# Reading a nanobody interface, round by round

The starting design is a nanobody that lies across the helices of its target, a histidine kinase dimerisation/phosphoacceptor domain-containing protein from Filimonas. Every structure and binding effect here is computed, and none has been measured.

Target: MHMPASKSDIETLREHFLAMQQQLYQKEKALLQLKHDLKTPLTSIQLIAEFMLNNQEGDITEERKQLGMIVACCQQINQRLEQTPVANIPL

Starting nanobody: EVQLVESGGGQVETGGSLRLSCQASGSISSIDFMAWFRQRPGKEREFVATISVSSGRATYGSSVKGRFTISRDNAKSTVYLQMNSLKPEDTAVYYCYALQHGSNSWGQGTQVTVSS

Predicted starting complex, target first:
């Protein structure tokens, strides 16, 4: 014998649906934040590279400093990617 | 941490001029580059100009070279963008940017609108 759906069962399904919508919203926000976090160090790399290409350096110390800043930006990107936990990506 | 506050945005007619200012404060002692970026409607944020704090040398994006000048006032920790011969295509939100070893900072942006 099948029990018919009750108003309480419908309200339970509605609550689950709204929770899923909230979860999707939070996931979208997290992806936008990740995009922003990656674009900033990438912008820094582009800026430094453009500067080095358009300015003839006579000082190897300045060039090494500029390359070091690019390496630091790359490390920042890798750290942010490592901080993206699989557990925060629900099925 | 470095805080950046832009000012000087507004509306101007084609062919006009504006001067943007960016005041840096906070942990400013090791800023290596200060720069301007802009975001035109519907476009990605793009490079406009940068100045090296140590050398004072500047580099410009191809679309603004010859029309825009970046300069810095060492005494006030302020960078400027002088924008001349403005075109409708220069309409954008302009962002100040500071790059330090290991960190970077963005300003909140200032709107520039160039009317035809």
């Amino acid at each position: 014998m099948h029990m018919p759906a009750s108003k309480s069962d419908i309200e339970t399904l509605r609550e689950h649906f709204l929770a899923m919508q909230q979860q999707l919203y939070q996931k979208e926000k997290a992806l936008l934040q990740l995009k922003h976090d990656l674009k900033t160090p990438l912008t820094s790399i582009q800026l430094i590279a453009e500067f080095m290409l358009n300015n003839q350096e006579g000082d190897i110390t300045e060039e090494r400093k500029q390359l070091g800043m690019i390496v630091a930006c790359c490390q920042q990107i890798n750290q942010r990617l490592e901080q993206t936990p699989v557990a925060n990506i629900p099925l | 941490e470095v805080q950046l506050v832009e000012s000087g945005g507004g509306q101007v007619e084609t062919g006009g001029s504006l001067r943007l200012s960016c005041q840096a404060s906070g942990s400013i002692s090791s800023i290596d580059f200060m720069a301007w970026f802009r975001q035109r409607p519907g476009k990605e944020r793009e490079f406009v100009a940068t100045i090296s704090v140590s050398s004072g040398r500047a580099t410009y994006g191809s679309s603004v070279k010859g029309r825009f000048t970046i300069s810095r006032d060492n005494a006030k920790s302020t960078v400027y963008l002088q924008m001349n011969s403005l075109k409708p295509e220069d309409t954008a939100v302009y962002y100040c940017y500071a790059l330090q070893h290991g960190s970077n900072s963005w300003g909140q942006g200032t709107q520039v609108t160039v009317s035809s």

Residues are numbered sequentially along each chain, without an antibody numbering scheme. Binder F33, T50, Y97 and L99 cover a hydrophobic patch formed by target L47, I48, F51 and M69. Framework F37 and W106 rest on target T43. Around the rim, binder D32, E44 and R57 form salt bridges with target K65, K39 and E57, respectively.

Each round mutates the current lead, the best design so far, beginning with this one.

## CDR2 and the neighbouring loops

Q: Binder S52, in CDR2, lies against target F51. Is S52V predicted to improve binding, or is it a liability?

A: Neither; it's about neutral, and the lead stays. Valine suits an aromatic neighbour but adds no new partner. The hydrogen bond to target N55 simply passes from binder T59 to R57.

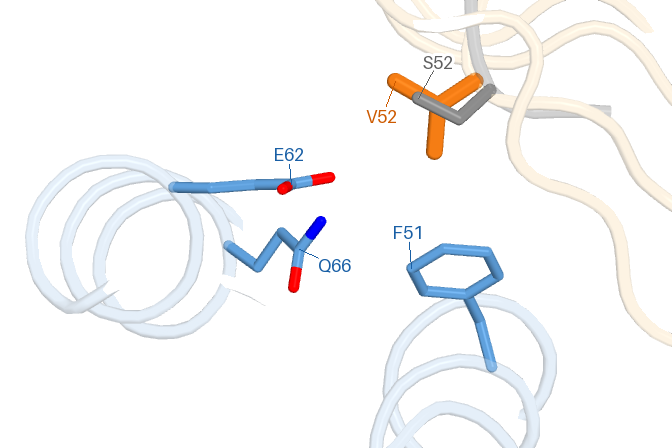
S52V beside target F51, E62 and Q66, with the old side chain gray, the new one orange and target residues blue. Only one of the repeated predictions is pictured each time, with dashes for its possible hydrogen bonds; the description keeps to bonds found in a majority of the models.

Q: In CDR1, D32 pairs with target K65 and touches M69. In CDR2, T59 contacts target F51 and N54 and hydrogen-bonds to N55. In CDR3, H101 grazes target M69. Does D32N/T59H/H101Y compromise predicted binding?

A: No, it's an improvement, and this becomes the current lead. N32 gives up the salt bridge but keeps target M69, H59 meets target E50 and N54, and Y101 settles onto target G68 and M69. Glycine leaves room on a helix for a flat ring, which may help, though the three mutations share the credit.

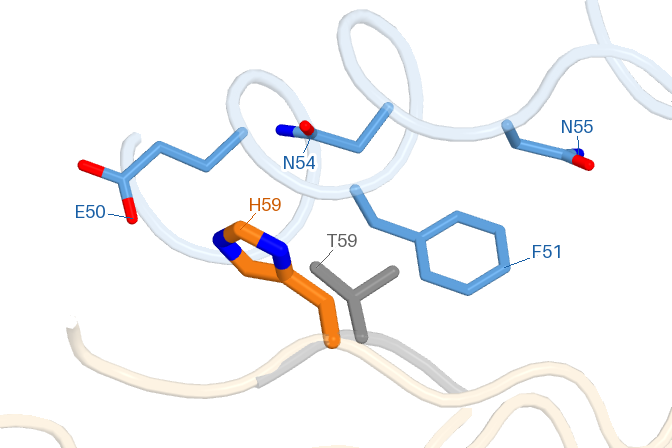
T59H with target E50, F51, N54 and N55.

Q: G102, in CDR3, only brushes target A72 and Q76. Up, down, or flat: predicted binding after G102A?

A: Up, and the mutation carries forward. A102 rests on target A72, and its backbone hydrogen-bonds to Q76. The added methyl probably fills a small gap and may steady the loop, since alanine is less flexible than glycine.

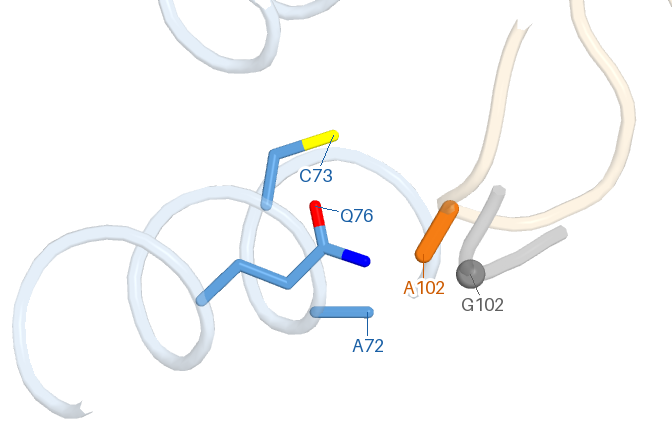
G102A with target A72, C73 and Q76.

Q: H59 now touches target E50, F51 and N54, while N104 in CDR3 hydrogen-bonds to target S44 and the backbone of T40. Does H59R/N104Y help modelled binding, or is it a liability?

A: It's a large liability, and we keep the lead. No reliable bound arrangement emerges. Tyrosine may be too big to sit so near the helix, but the long, charged arginine could also be responsible.

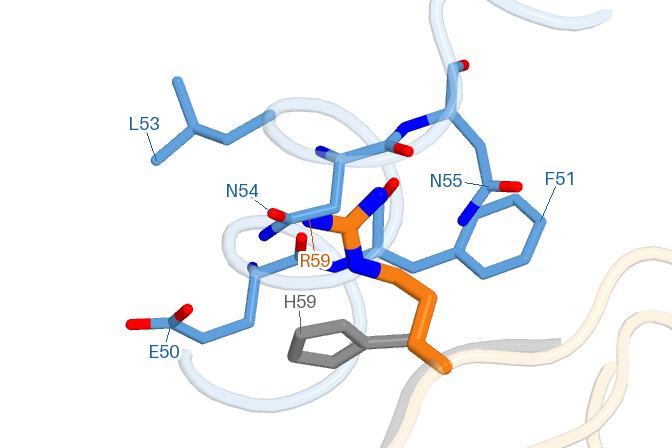
H59R, laid onto the earlier design's pose, with target E50, F51, L53, N54 and N55.

Q: S52 still lies on target F51, and N104 still bonds to target T40 and S44. Does S52V/N104A compromise predicted binding relative to the current lead?

A: No, it improves it, and both mutations join the lead. V52 stays on target F51, while A104 hardly reaches T40 and S44. Hydrogen bonds from binder N32 to target K65 and from binder S54 to target E62 also disappear, so the contacts don't explain the gain. S52V was neutral earlier, which points toward N104A, but that mutation is never tested alone.

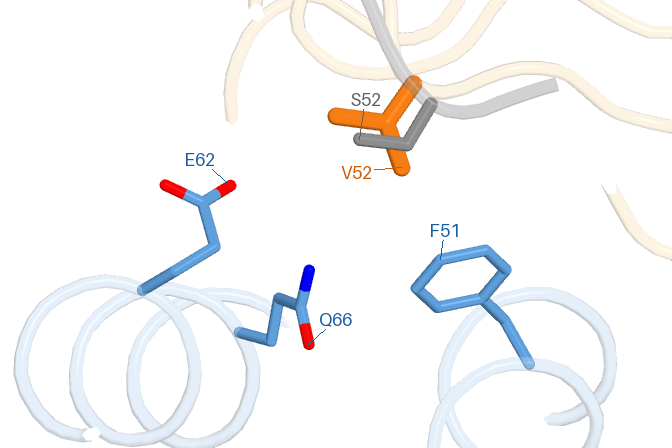
S52V with target F51, E62 and Q66.

## The surface around target M69

Q: N32 touches target M69, and V52 touches target F51. Y101 covers target G68, M69 and A72 and hydrogen-bonds to the G68 backbone. Up, down, or flat: computed binding after N32E/V52W/Y101F?

A: Roughly flat, so the lead stands. E32 forms a salt bridge with target K65, and W52 extends from target F51 to E62, Q66 and M69. F101 covers the same surface as tyrosine without the hydrogen bond, and binder F33 loses target Q66. Gains and losses may cancel; a busier interface need not be a better one.

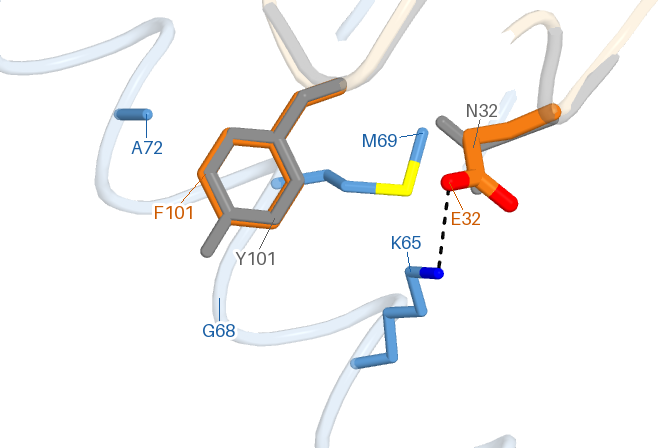
Y101F and N32E with target K65, G68, M69 and A72.

Q: N32 and Y101 sit as before, and S54 in CDR2 just grazes target E62. Is N32G/S54R/Y101F expected to improve binding, or is it a liability?

A: It's a liability, and we set it aside. G32 has no lasting hold on the target, and R54 brings its positive charge near target K65. F101 keeps its packing and also appeared in the neutral round, so repulsion and the lost contact at 32 are the likelier causes.

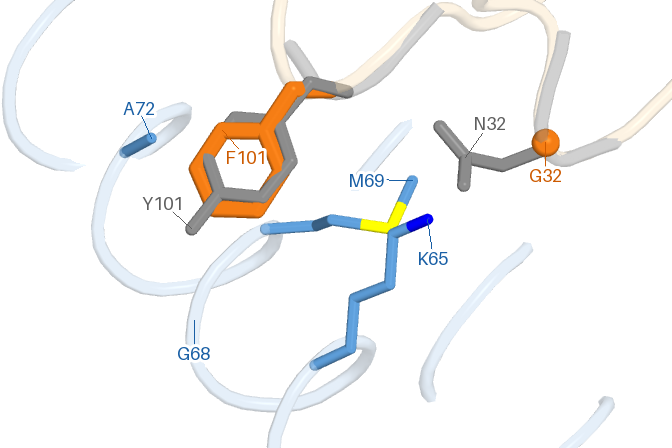
Y101F and N32G with target K65, G68, M69 and A72.

Q: Y97, in CDR3, hydrogen-bonds to target S44 and leans on L47, while Y101 spans target G68, M69 and A72. Does Y97R/Y101G compromise predicted binding?

A: Yes, it compromises it, and the lead is unchanged. R97 turns toward target T43 and the T40 backbone, while G101 scarcely meets target M69 and C73. Binder A102 loses its bond to target Q76, and W106 leaves target T43. Removing both rings plausibly loosens CDR3's grip.

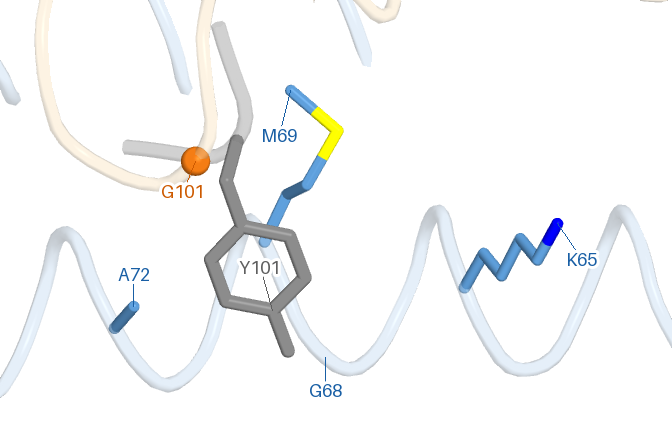
Y101G with target K65, G68, M69 and A72.

## The centre of the interface

Q: L99, in CDR3, nestles among target S44, I48 and M69, and A104 lightly touches target T40 and S44. Up, down, or flat: modelled binding after L99N/A104L?

A: Far down, with no dependable docking, so neither mutation stays. Asparagine would put a polar amide in largely oily surroundings, and leucine may crowd position 104. Either could be enough.

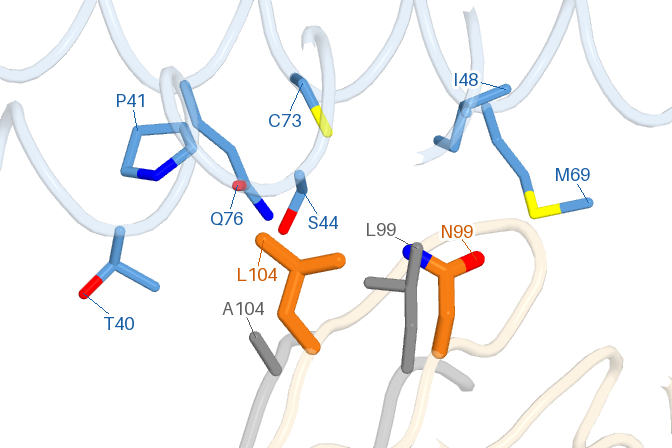
L99N and A104L with target T40, P41, S44, I48, M69, C73 and Q76.

Q: F33, in CDR1, reaches target L47, I48, F51, Q66 and M69. Y97 holds target S44 and L47, and Y101 lies along target G68, M69 and A72. Does F33I/Y97T/Y101R improve predicted binding, or is it a liability?

A: It's a severe liability, and the lead stays. The complex has no trustworthy placement. Three aromatic rings go at once, probably stripping much of the hydrophobic cover, but we cannot divide the blame.

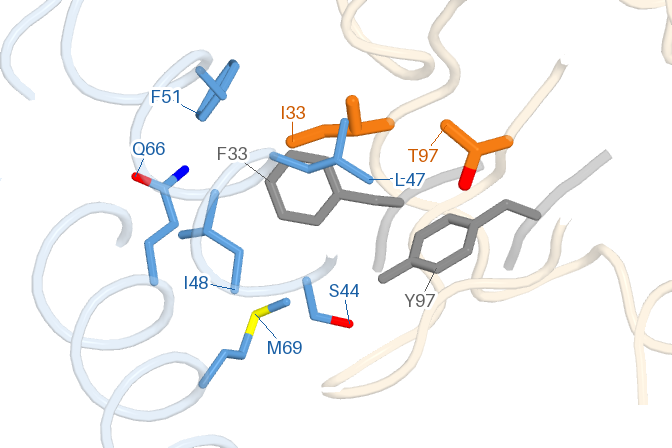
F33I and Y97T with target S44, L47, I48, F51, Q66 and M69.

Q: T50, in CDR2, touches target L47, while A102 rests on target A72 and bonds to Q76. Does T50F/A102G compromise computed binding?

A: Yes, heavily, and it is dropped. No convincing bound structure appears. Reverting 102 undoes an earlier gain, yet earlier designs docked with glycine there, so crowding by the new ring at 50 is a reasonable suspect.

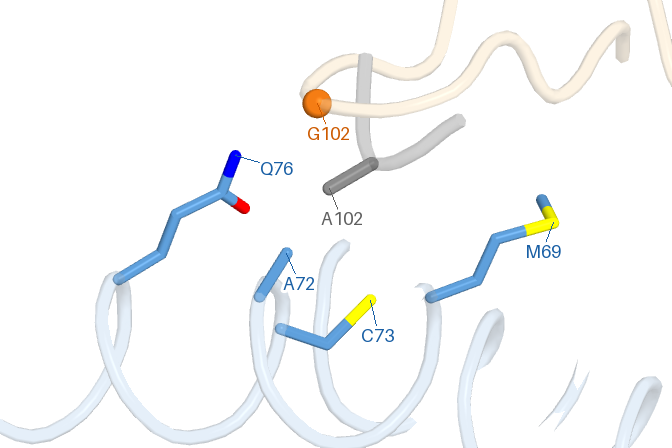
A102G with target M69, A72, C73 and Q76.

Q: Y97 engages target S44 and L47, with A104 close by at the edge of target T40 and S44. Up, down, or flat: predicted binding after Y97H/A104L?

A: Sharply down, again without a credible pose, and the lead holds. Histidine is shorter and more polar than tyrosine and may not bridge both partners. Every bulky replacement at 104 has accompanied a large drop, though always alongside another mutation.

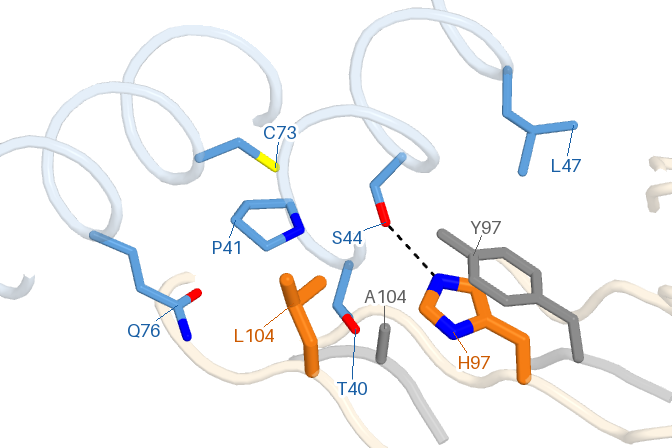
A104L and Y97H with target T40, P41, S44, L47, C73 and Q76.

Q: Consider L99 alone, among target S44, I48 and M69. Is L99F predicted to improve binding, or is it a liability?

A: It's a major liability, so leucine stays. The nanobody finds no reliable seat, and here a single mutation is responsible. Phenylalanine is hydrophobic too, so its larger, rigid ring probably fails to fit the space.

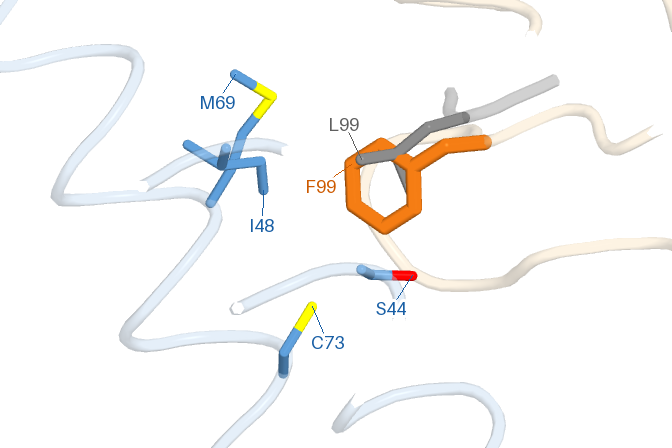
L99F with target S44, I48, M69 and C73.

Q: Y97 offers a hydroxyl to target S44 and a ring to target L47. Does Y97Q compromise modelled binding?

A: Yes, greatly, and tyrosine stays. Q97 still hydrogen-bonds to target S44 but leaves L47. Binder F37 picks up target L47, while A102 slips off target A72. The hydrogen bond alone seems insufficient without the ring's packing, although the contacts don't explain why the Y97R/Y101G variant suffered less.

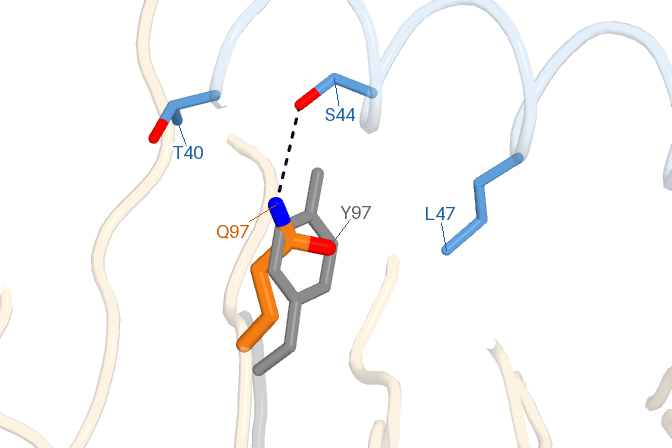
Y97Q with target T40, S44 and L47.

## From the CDR2 edge across to CDR3

Q: Binder R57, in CDR2, lies on target F51 and hydrogen-bonds to the backbone of target E57, in a loop. Y97 keeps target S44 and L47. Up, down, or flat: expected binding after R57H/Y97I?

A: Well down, with no believable docking, and the lead remains. Histidine lacks arginine's reach, and isoleucine has neither ring nor hydroxyl. Since replacing Y97 alone can cost so much, we learn little about position 57.

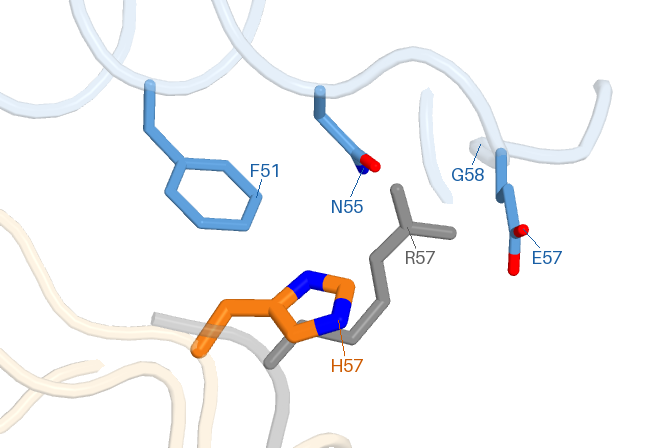
R57H with target F51, N55, E57 and G58.

Q: Return to L99 and its neighbours, target S44, I48 and M69. Does L99I improve predicted binding, or is it a liability?

A: Neither; it's about neutral, and the lead keeps leucine. I99 retains those partners and adds target L47. Elsewhere, binder R57 gains a salt bridge to target E62, while binder E44 loses its bridge to target K39. An aliphatic side chain of the same size apparently fits where phenylalanine does not.

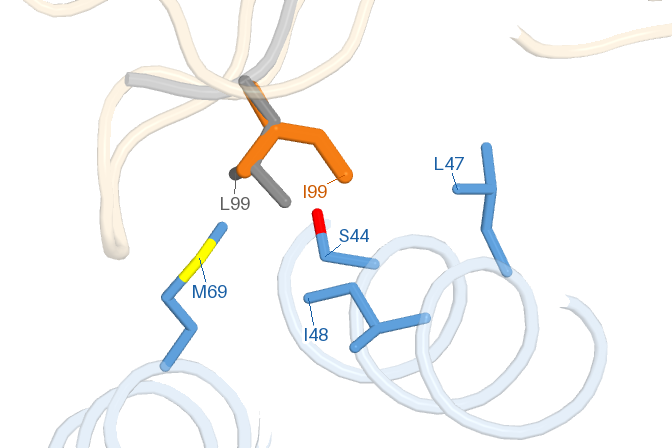
L99I with target S44, L47, I48 and M69.

Q: H59 contacts target F51 and N54, Y101 covers target G68, M69 and A72, and A102 meets target A72 and Q76. Does H59T/Y101H/A102G compromise computed binding?

A: Yes, by a wide margin, and the lead stands. These mutations restore starting residues. T59 trades target F51 for a hydrogen bond to N55, H101 has no stable contact, and G102 keeps the bond to target Q76 but loses A72. Lost packing along target G68 to A72 is a likely contributor, consistent with the earlier gains.

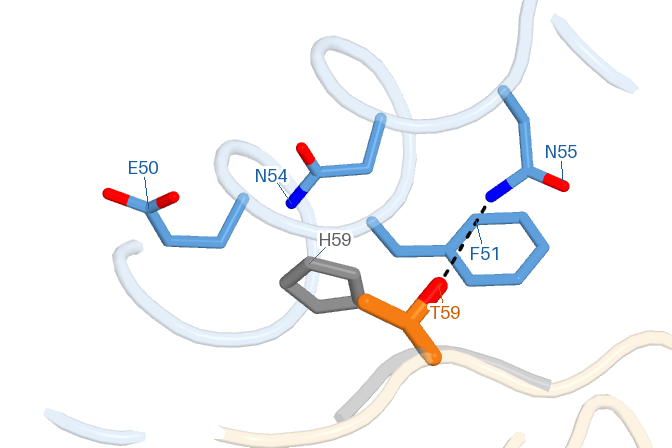
H59T with target E50, F51, N54 and N55.

## What this target wants

The best design comes from round 5 and carries D32N/S52V/T59H/H101Y/G102A/N104A. It is predicted to bind far better than the start, with moderate confidence in the modelled interface.

Final nanobody: EVQLVESGGGQVETGGSLRLSCQASGSISSINFMAWFRQRPGKEREFVATIVVSSGRAHYGSSVKGRFTISRDNAKSTVYLQMNSLKPEDTAVYYCYALQYASASWGQGTQVTVSS

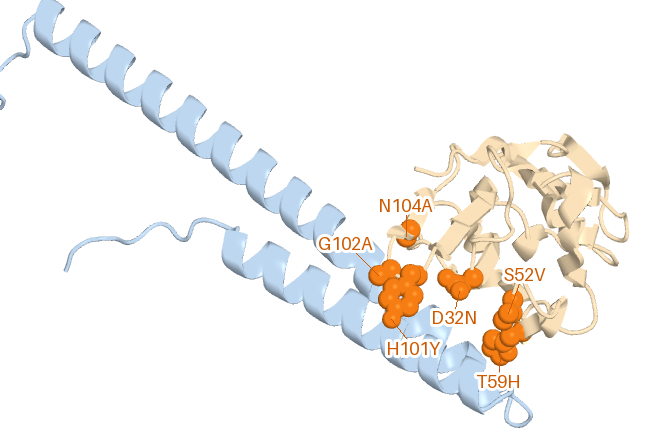
The final complex, with the target pale blue, the binder pale orange and side chains that differ from the start as orange spheres.

The predictions favor a closely fitted hydrophobic centre over target L47, I48, F51 and M69. Binder F33 spans that patch, Y97 supplies both a ring for target L47 and a hydrogen bond for S44, and position 99 suits leucine or isoleucine. Beside them, the favored residues are tyrosine at 101, against target G68 to A72, and small alanines at 102 and 104. Binder V52, R57 and H59 surround target F51, while the framework covers target T43 and pairs with K39. A salt bridge to target K65 appears optional.

The clearest things to avoid are phenylalanine at 99 and glutamine at 97, and no variant lacking Y97 matches the lead. With less certainty, because these mutations come in groups, the predictions also disfavor bulk at 50 or 104, a polar residue at 99, loss of the six-membered ring at 33 or 101, and positive charge near target K65.